# Tuning a minibinder against a PD(D/E)XK endonuclease domain protein

The target was a bacterial PD(D/E)XK endonuclease domain-containing protein.

Target sequence: MGNIGLYYVSYRLSQLGWNVMPTARNAKGIDLIAYSLEGPSYVGIQVKSLSKRNAVPLGTNLNKITGDYWVIVYRVVDNPVAFVMTPNEVKQLATRTERSNRVSYWLEPKHYDVDQFRGVWCRIKAQ

Starting minibinder: SIEEALEWLFPLLQILKKNAKESKNPIIKKSYEDYFKEVAEFFKKIAKKHGQKDFEKRLAELEAQ

In silico complex, binder last:
Amino acid sequence: MGNIGLYYVSYRLSQLGWNVMPTARNAKGIDLIAYSLEGPSYVGIQVKSLSKRNAVPLGTNLNKITGDYWVIVYRVVDNPVAFVMTPNEVKQLATRTERSNRVSYWLEPKHYDVDQFRGVWCRIKAQ
Amino acid sequence: SIEEALEWLFPLLQILKKNAKESKNPIIKKSYEDYFKEVAEFFKKIAKKHGQKDFEKRLAELEAQ
Repeated sequence: MGNIGLYYVSYRLSQLGWNVMPTARNAKGIDLIAYSLEGPSYVGIQVKSLSKRNAVPLGTNLNKITGDYWVIVYRVVDNPVAFVMTPNEVKQLATRTERSNRVSYWLEPKHYDVDQFRGVWCRIKAQ
Repeated sequence: SIEEALEWLFPLLQILKKNAKESKNPIIKKSYEDYFKEVAEFFKKIAKKHGQKDFEKRLAELEAQ
């Protein structure tokens, strides 16, 4: 199921004229590389695939959230809905929880499932 | 549904195949060919599991090109 979200993002970016490739298995925090003939460089994209509208686990260290863009896709097999964010926005909107002396971070749907991010593929630009 | 996912998947496969055909750089061409194969094999298994015989036939025709 995670692969379907990756292929969906590849499809949507390809429709918009991006050349899209999966990354090598050791490329931390980046699942796709996108580039166009107009840009001088390429864009690294992390994809998070969810079967339903759930919080995204962010781990215990927000500094490990990298890349140029984060795309969250839920309902990947039904009617996929994508949310285009940046690592900085993900970190700013993260919810901190503490349980039994352990800290973890989550990106809750009330913070990513909003008009600002929903289906806004044009946010993705080469730099 | 699986049927809805298969509807957008076929255009993706067509794009990947077109990009592989049109690439003049042999490394980029190979990368598109490999990505096409990966996506095609993944969804071929899903289509078979869910009895989507029309999709299987269309995919086989695309692969033969």

All structures and effects here were computed, with outcomes judged from interface scores rather than measured in the lab.

## Both helices against target Tyr7 to Ser14

The first candidate, Y35H+F42M, greatly reduced predicted binding. On the binder's second helix, His35 kept the tyrosine's hydrogen bond to target Ser10 but no longer packed against that residue, while Met42 kept the phenylalanine's partners and added target Met1. Nearby, binder Glu38 lost its hydrogen bond to target Tyr7, and binder Phe43 came away from target Ile4 and Tyr7. Either swap could have been responsible.

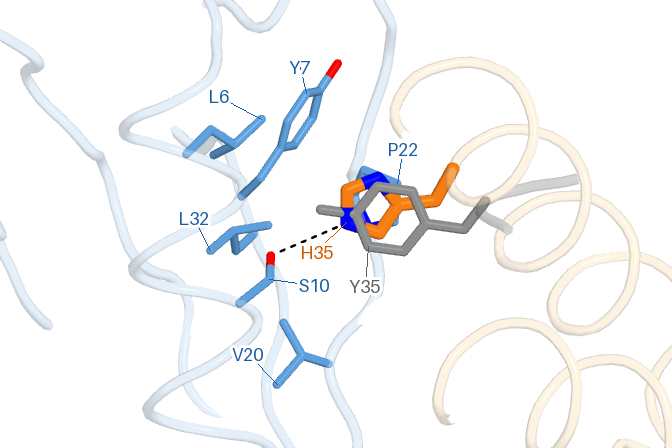
Y35H near target Tyr7, Ser10 and Pro22, with the old side chain in gray, the new one in orange and target residues in blue. Here and below, any dashes link polar atoms that lie close in one sampled model; the text follows the consensus of the predictions, so the two can differ.

I15V, on the first helix, underperformed the starting design in silico. Binder Ile15 had rested against target Ser14, and valine, one carbon smaller, only grazed it. The extra reach probably mattered.

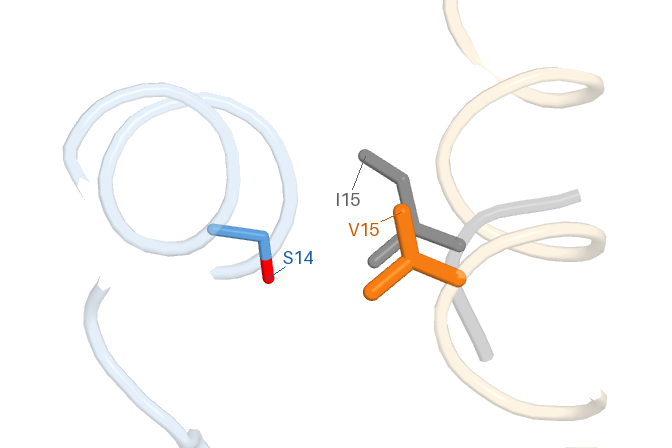
I15V beside target Ser14.

W8F+L12N was computed to be highly unfavorable. Binder Trp8 had covered target Ile4, Tyr7, Tyr8 and Tyr11, and binder Leu12 had lain against Tyr7, Ser10 and Tyr11. The candidate could not be placed reliably on the target. A smaller ring and a polar amide together plausibly left too little nonpolar surface for this aromatic patch.

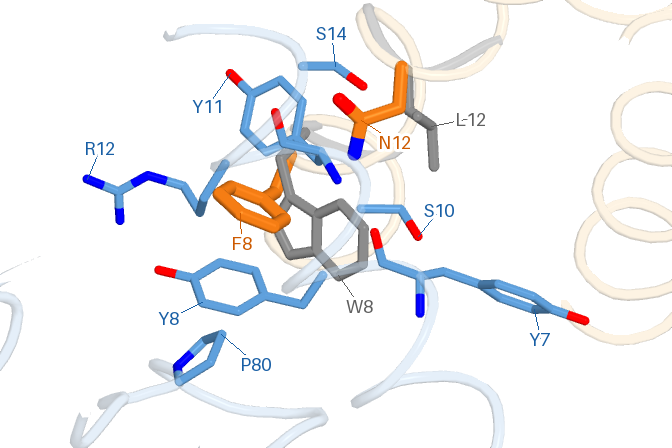
W8F+L12N overlaid on the earlier design's pose, near target Tyr7, Tyr8, Ser10 and Tyr11.

A5T+V39L was far inferior by the score. Binder Ala5 had only brushed target Val77, while binder Val39 sat against target Tyr7. Both swaps added bulk, so crowding is possible, but there was no dependable model of the complex to confirm it.

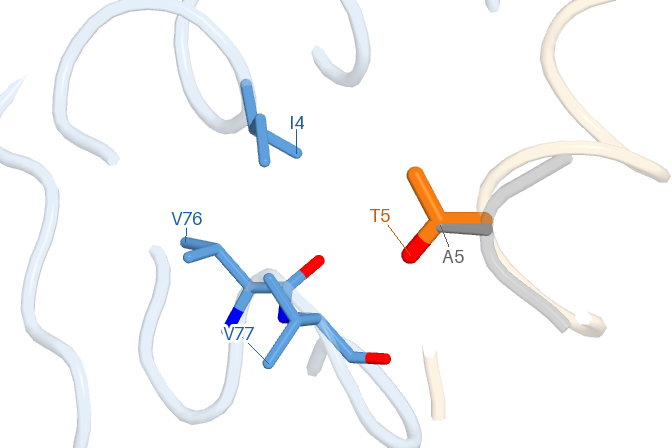
A5T overlaid on the earlier design's pose, near target Ile4, Val76 and Val77.

With Y35D, predicted binding was sharply reduced. Binder Tyr35 had packed against target Tyr7, Ser10 and Pro22, and with aspartate no convincing binding mode emerged. A short, charged side chain is costly to bury and probably could not stand in for the ring.

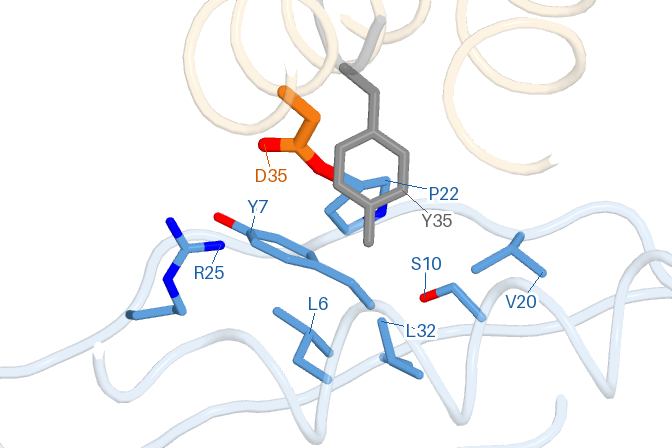
Y35D among target Tyr7, Ser10, Pro22 and Arg25.

I15L underperformed by a wide margin in silico. Leucine is the same size as isoleucine and still met target Ser14, so the contacts do not explain the drop.

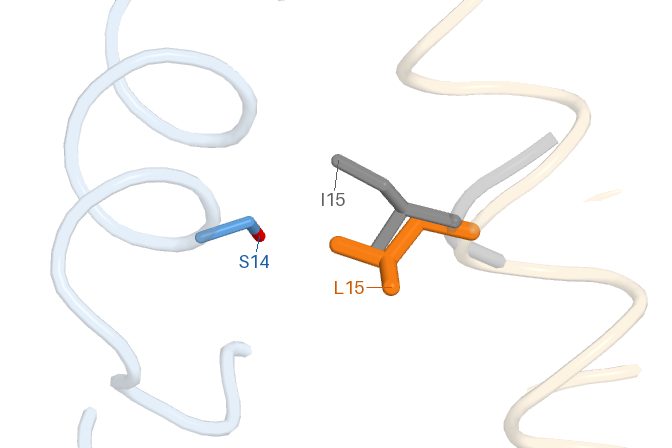
I15L next to target Ser14.

## Around target Tyr7, Tyr8 and Tyr11

W8M improved predicted binding. The broad tryptophan ring gave way to a flexible chain lying against target Tyr8 and Pro80. Its binder neighbor Leu9 took up contacts with target Ile4, Tyr8 and Tyr11, although binder Phe43 lost touch with Ile4. The slimmer residue may have let two side chains share the patch more comfortably. This candidate became the parent, the design on which further swaps were made.

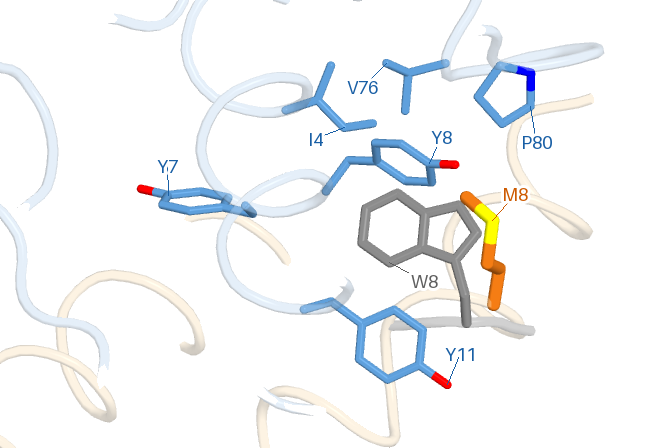
W8M with target Ile4, Tyr7, Tyr8, Tyr11 and Pro80.

Y35F left predicted binding essentially unchanged, and the parent stayed. Removing the hydroxyl cost the hydrogen bond to target Ser10, but the ring still met target Tyr7, Ser10 and Pro22 and now reached Met21. Set beside the aspartate result, this suggests that the ring mattered more than the hydrogen bond.

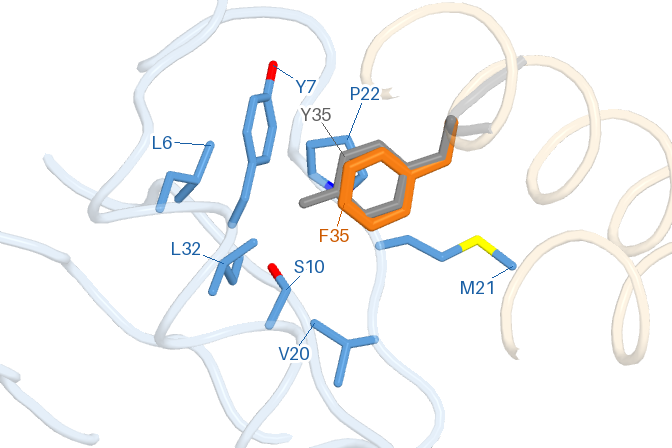
Y35F with target Tyr7, Ser10, Met21 and Pro22.

By the score, E38D was far inferior to the parent. Binder Glu38 had formed a hydrogen bond with target Tyr7, which aspartate hardly reached. The charge was the same, so the likely cause was the loss of one methylene of length.

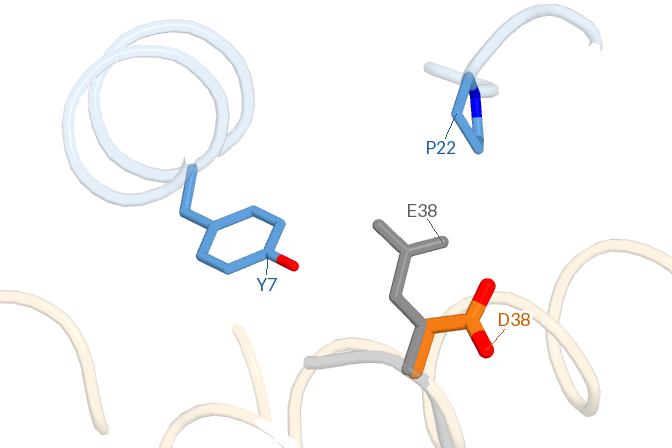
E38D near target Tyr7 and Pro22.

L12A+F43Y strongly reduced predicted binding. Alanine removed most of the binder side chain that had fitted against target Tyr7, Ser10 and Tyr11, while tyrosine added a hydroxyl to a ring adjoining target Tyr7. No trustworthy complex resulted. As before, Leu12 was changed alongside another residue, so its own share is uncertain.

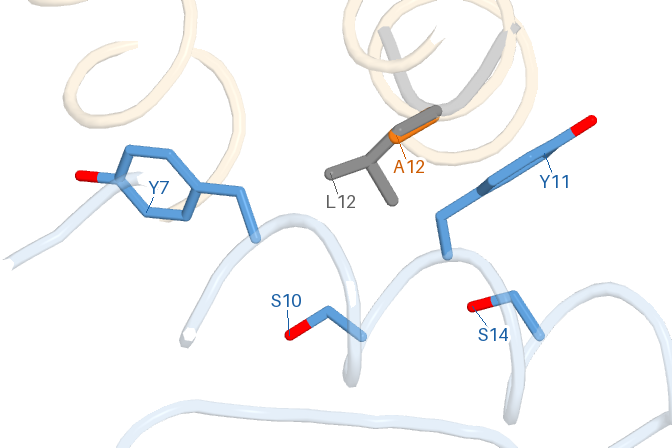
L12A overlaid on the parent's pose, with target Tyr7, Ser10, Tyr11 and Ser14.

M8V was computed to be very unfavorable. Binder Met8 had extended to target Tyr8 and Pro80, whereas valine merely skimmed target Tyr11. Valine was probably too short for a site that methionine and tryptophan could both reach, and its branching near the backbone also suits helices less well.

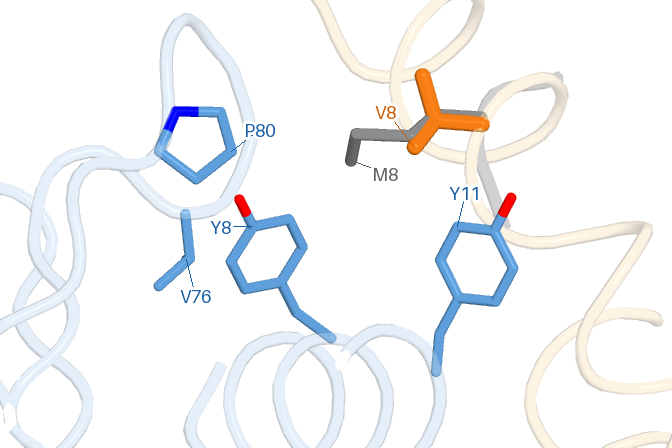
M8V with target Tyr8, Tyr11, Val76 and Pro80.

P11F came out about level with the parent in silico and was not kept. Phenylalanine retained the proline's contact with target Tyr11 and added target Gln15. Binder Met8 traded target Pro80 for Tyr11, binder Leu9 traded target Ile4 and Tyr8 for Tyr7, and binder Tyr32 gained a hydrogen bond to the target's own Tyr35. Gains and losses may have cancelled.

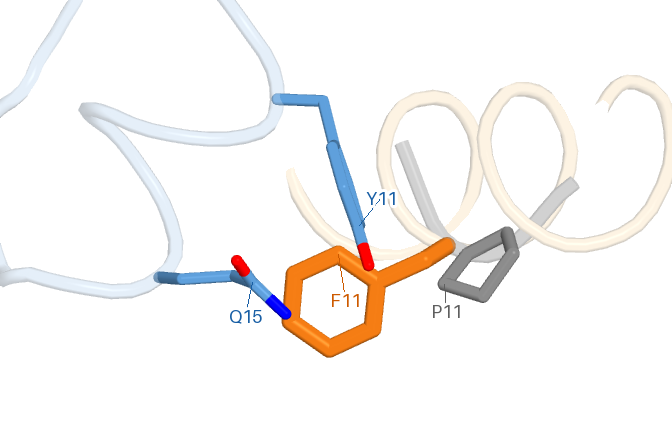
P11F beside target Tyr11 and Gln15.

## The second helix near the target's N-terminus

Predicted binding was much reduced by F42I. Binder Phe42 had spread across target Asn3, Ile4 and Tyr7, and the isoleucine version found no well-defined position on the target. Being hydrophobic was apparently not enough here, and the ring's reach or flat shape may have been needed.

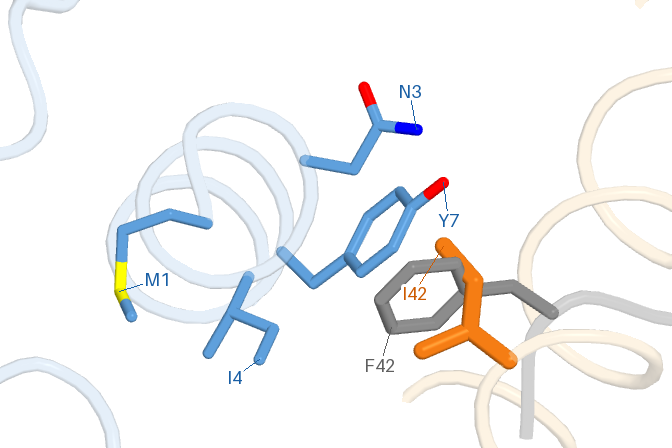
F42I with target Met1, Asn3, Ile4 and Tyr7.

E38T+F43D heavily underperformed the parent in silico. Both binder residues had engaged target Tyr7, Glu38 through a hydrogen bond and Phe43 through packing. Threonine was probably too short for that bond, and aspartate put a charge where a nonpolar ring had been. The modelled placement was unreliable, and the two effects cannot be separated.

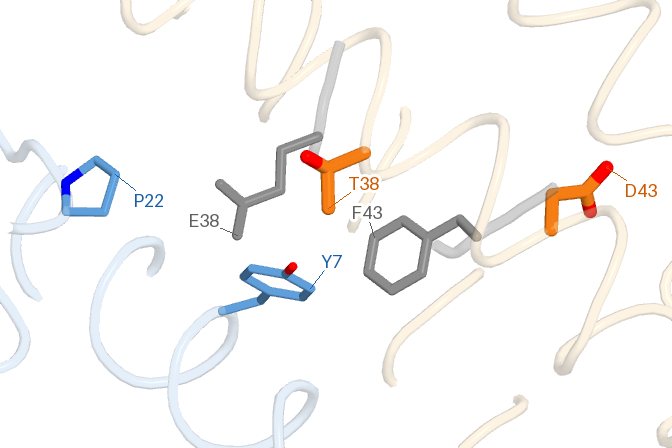
E38T+F43D overlaid on the parent's pose, near target Tyr7 and Pro22.

## Facing target Ser10 and Tyr11

P11G+E41D was superior by the score. Binder Pro11 had leaned on target Tyr11, which glycine scarcely touched, and neither Glu41 nor Asp41 made lasting contact with the target. Binder Met8 shifted from target Pro80 to Tyr11, binder Leu9 moved from target Ile4 to Tyr7, and binder Ile2 let go of target Val77. Removing a proline may have let the first helix settle against the tyrosines, although P11F caused similar shifts without a gain, and neither swap was tested alone. Both were carried forward in the new parent.

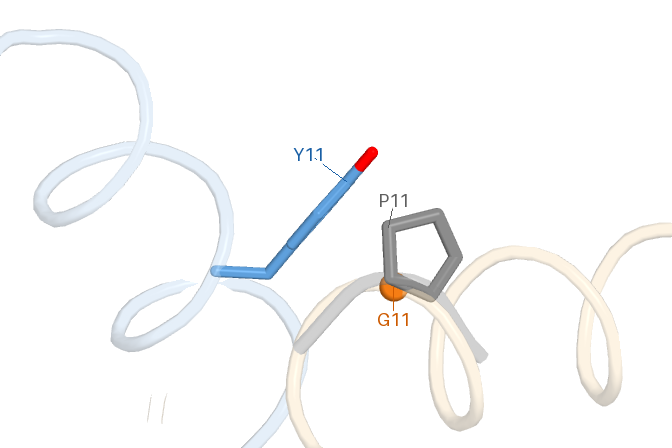
P11G beside target Tyr11.

M8W+Y35F made little difference to predicted binding and was set aside. The restored tryptophan added target Ile4, Tyr7 and Val76 to methionine's partners. Binder Phe35 gave up the hydrogen bond to target Ser10 while gaining target Leu6 and Met21. Wider contact brought no computed benefit, and methionine's earlier advantage may have depended on the surrounding sequence.

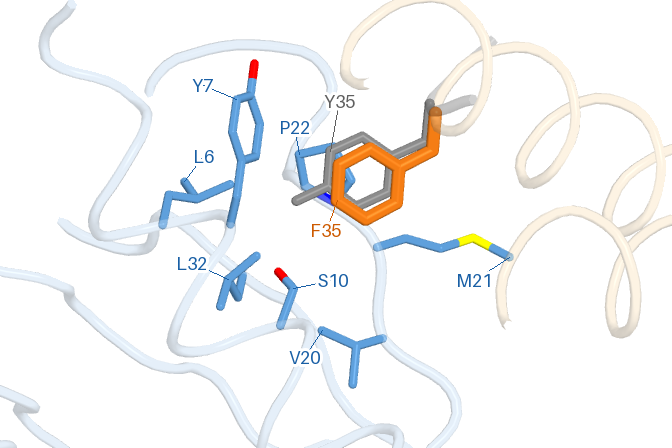
Y35F with target Leu6, Tyr7, Ser10, Met21 and Pro22.

## The edges at target Met1 and Asn19

I46E was computed to be roughly neutral, leaving the parent in place. Binder Ile46 had made only glancing contact with target Met1, and glutamate found no steady partner. The position seems peripheral enough to accept a charge.

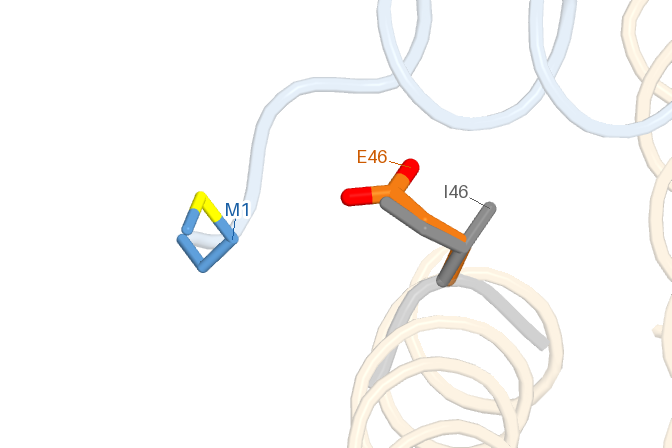
I46E near target Met1.

With Y32Q, predicted binding was about unchanged, and the swap was not adopted. Binder Tyr32 had hydrogen-bonded to target Asn19 and rested on target Met21. Glutamine instead lay against Asn19 and bonded to the backbone of target Val20. Elsewhere, binder Leu9 and Ile15 gained packing while Glu38 and Phe42 lost some. This target strand apparently accepted either polar arrangement.

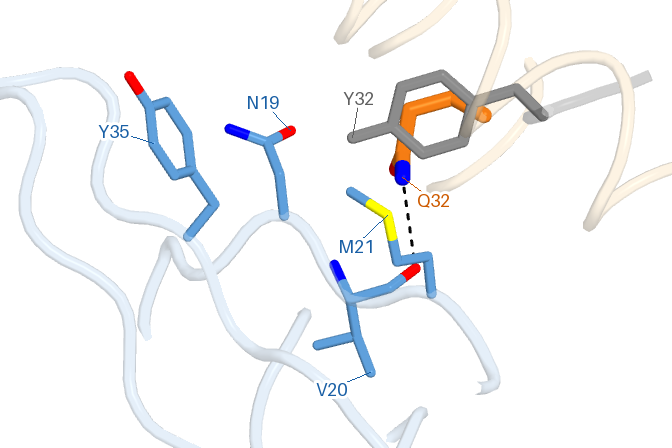
Y32Q with target Asn19, Val20, Met21 and Tyr35.

## The interface as a whole

The best design carried W8M+P11G+E41D and far outperformed the starting minibinder in silico, with a confidently predicted interface.

Final sequence: SIEEALEMLFGLLQILKKNAKESKNPIIKKSYEDYFKEVADFFKKIAKKHGQKDFEKRLAELEAQ

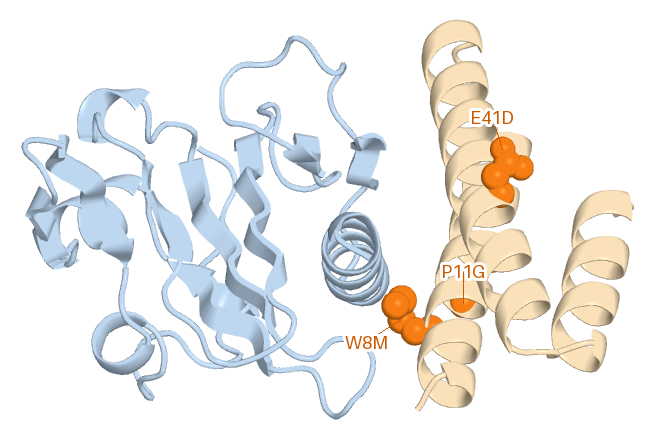
The final complex, with the target in pale blue, the binder in pale orange and the side chains changed by W8M+P11G+E41D as orange spheres.

The predictions favor a binder that surrounds target Tyr7. In the final model, binder Leu9, Leu12, Tyr35, Glu38, Val39 and Phe42 all met that residue. On the second helix, the preferred set is a tyrosine or phenylalanine ring at 35, a glutamate long enough to hydrogen-bond at 38, and phenylalanine at 42.

On the first helix, the predictions favor a long nonpolar side chain at 8, methionine or in some settings tryptophan, against target Tyr8 and Tyr11. At 15, facing target Ser14, isoleucine is preferred to both valine and leucine. Keeping binder Leu12, Val39 and Phe43 looks prudent, though each was changed only as part of a pair. Binder Ser1 made backbone hydrogen bonds with target Val77 and Asp78 but was never varied, while binder positions 11, 32, 41 and 46 tolerated the swaps tried.

The models argue against shortening side chains that must reach the target, replacing central rings with charged groups, and assuming that a conservative swap is safe: I15L and E38D each greatly reduced predicted binding.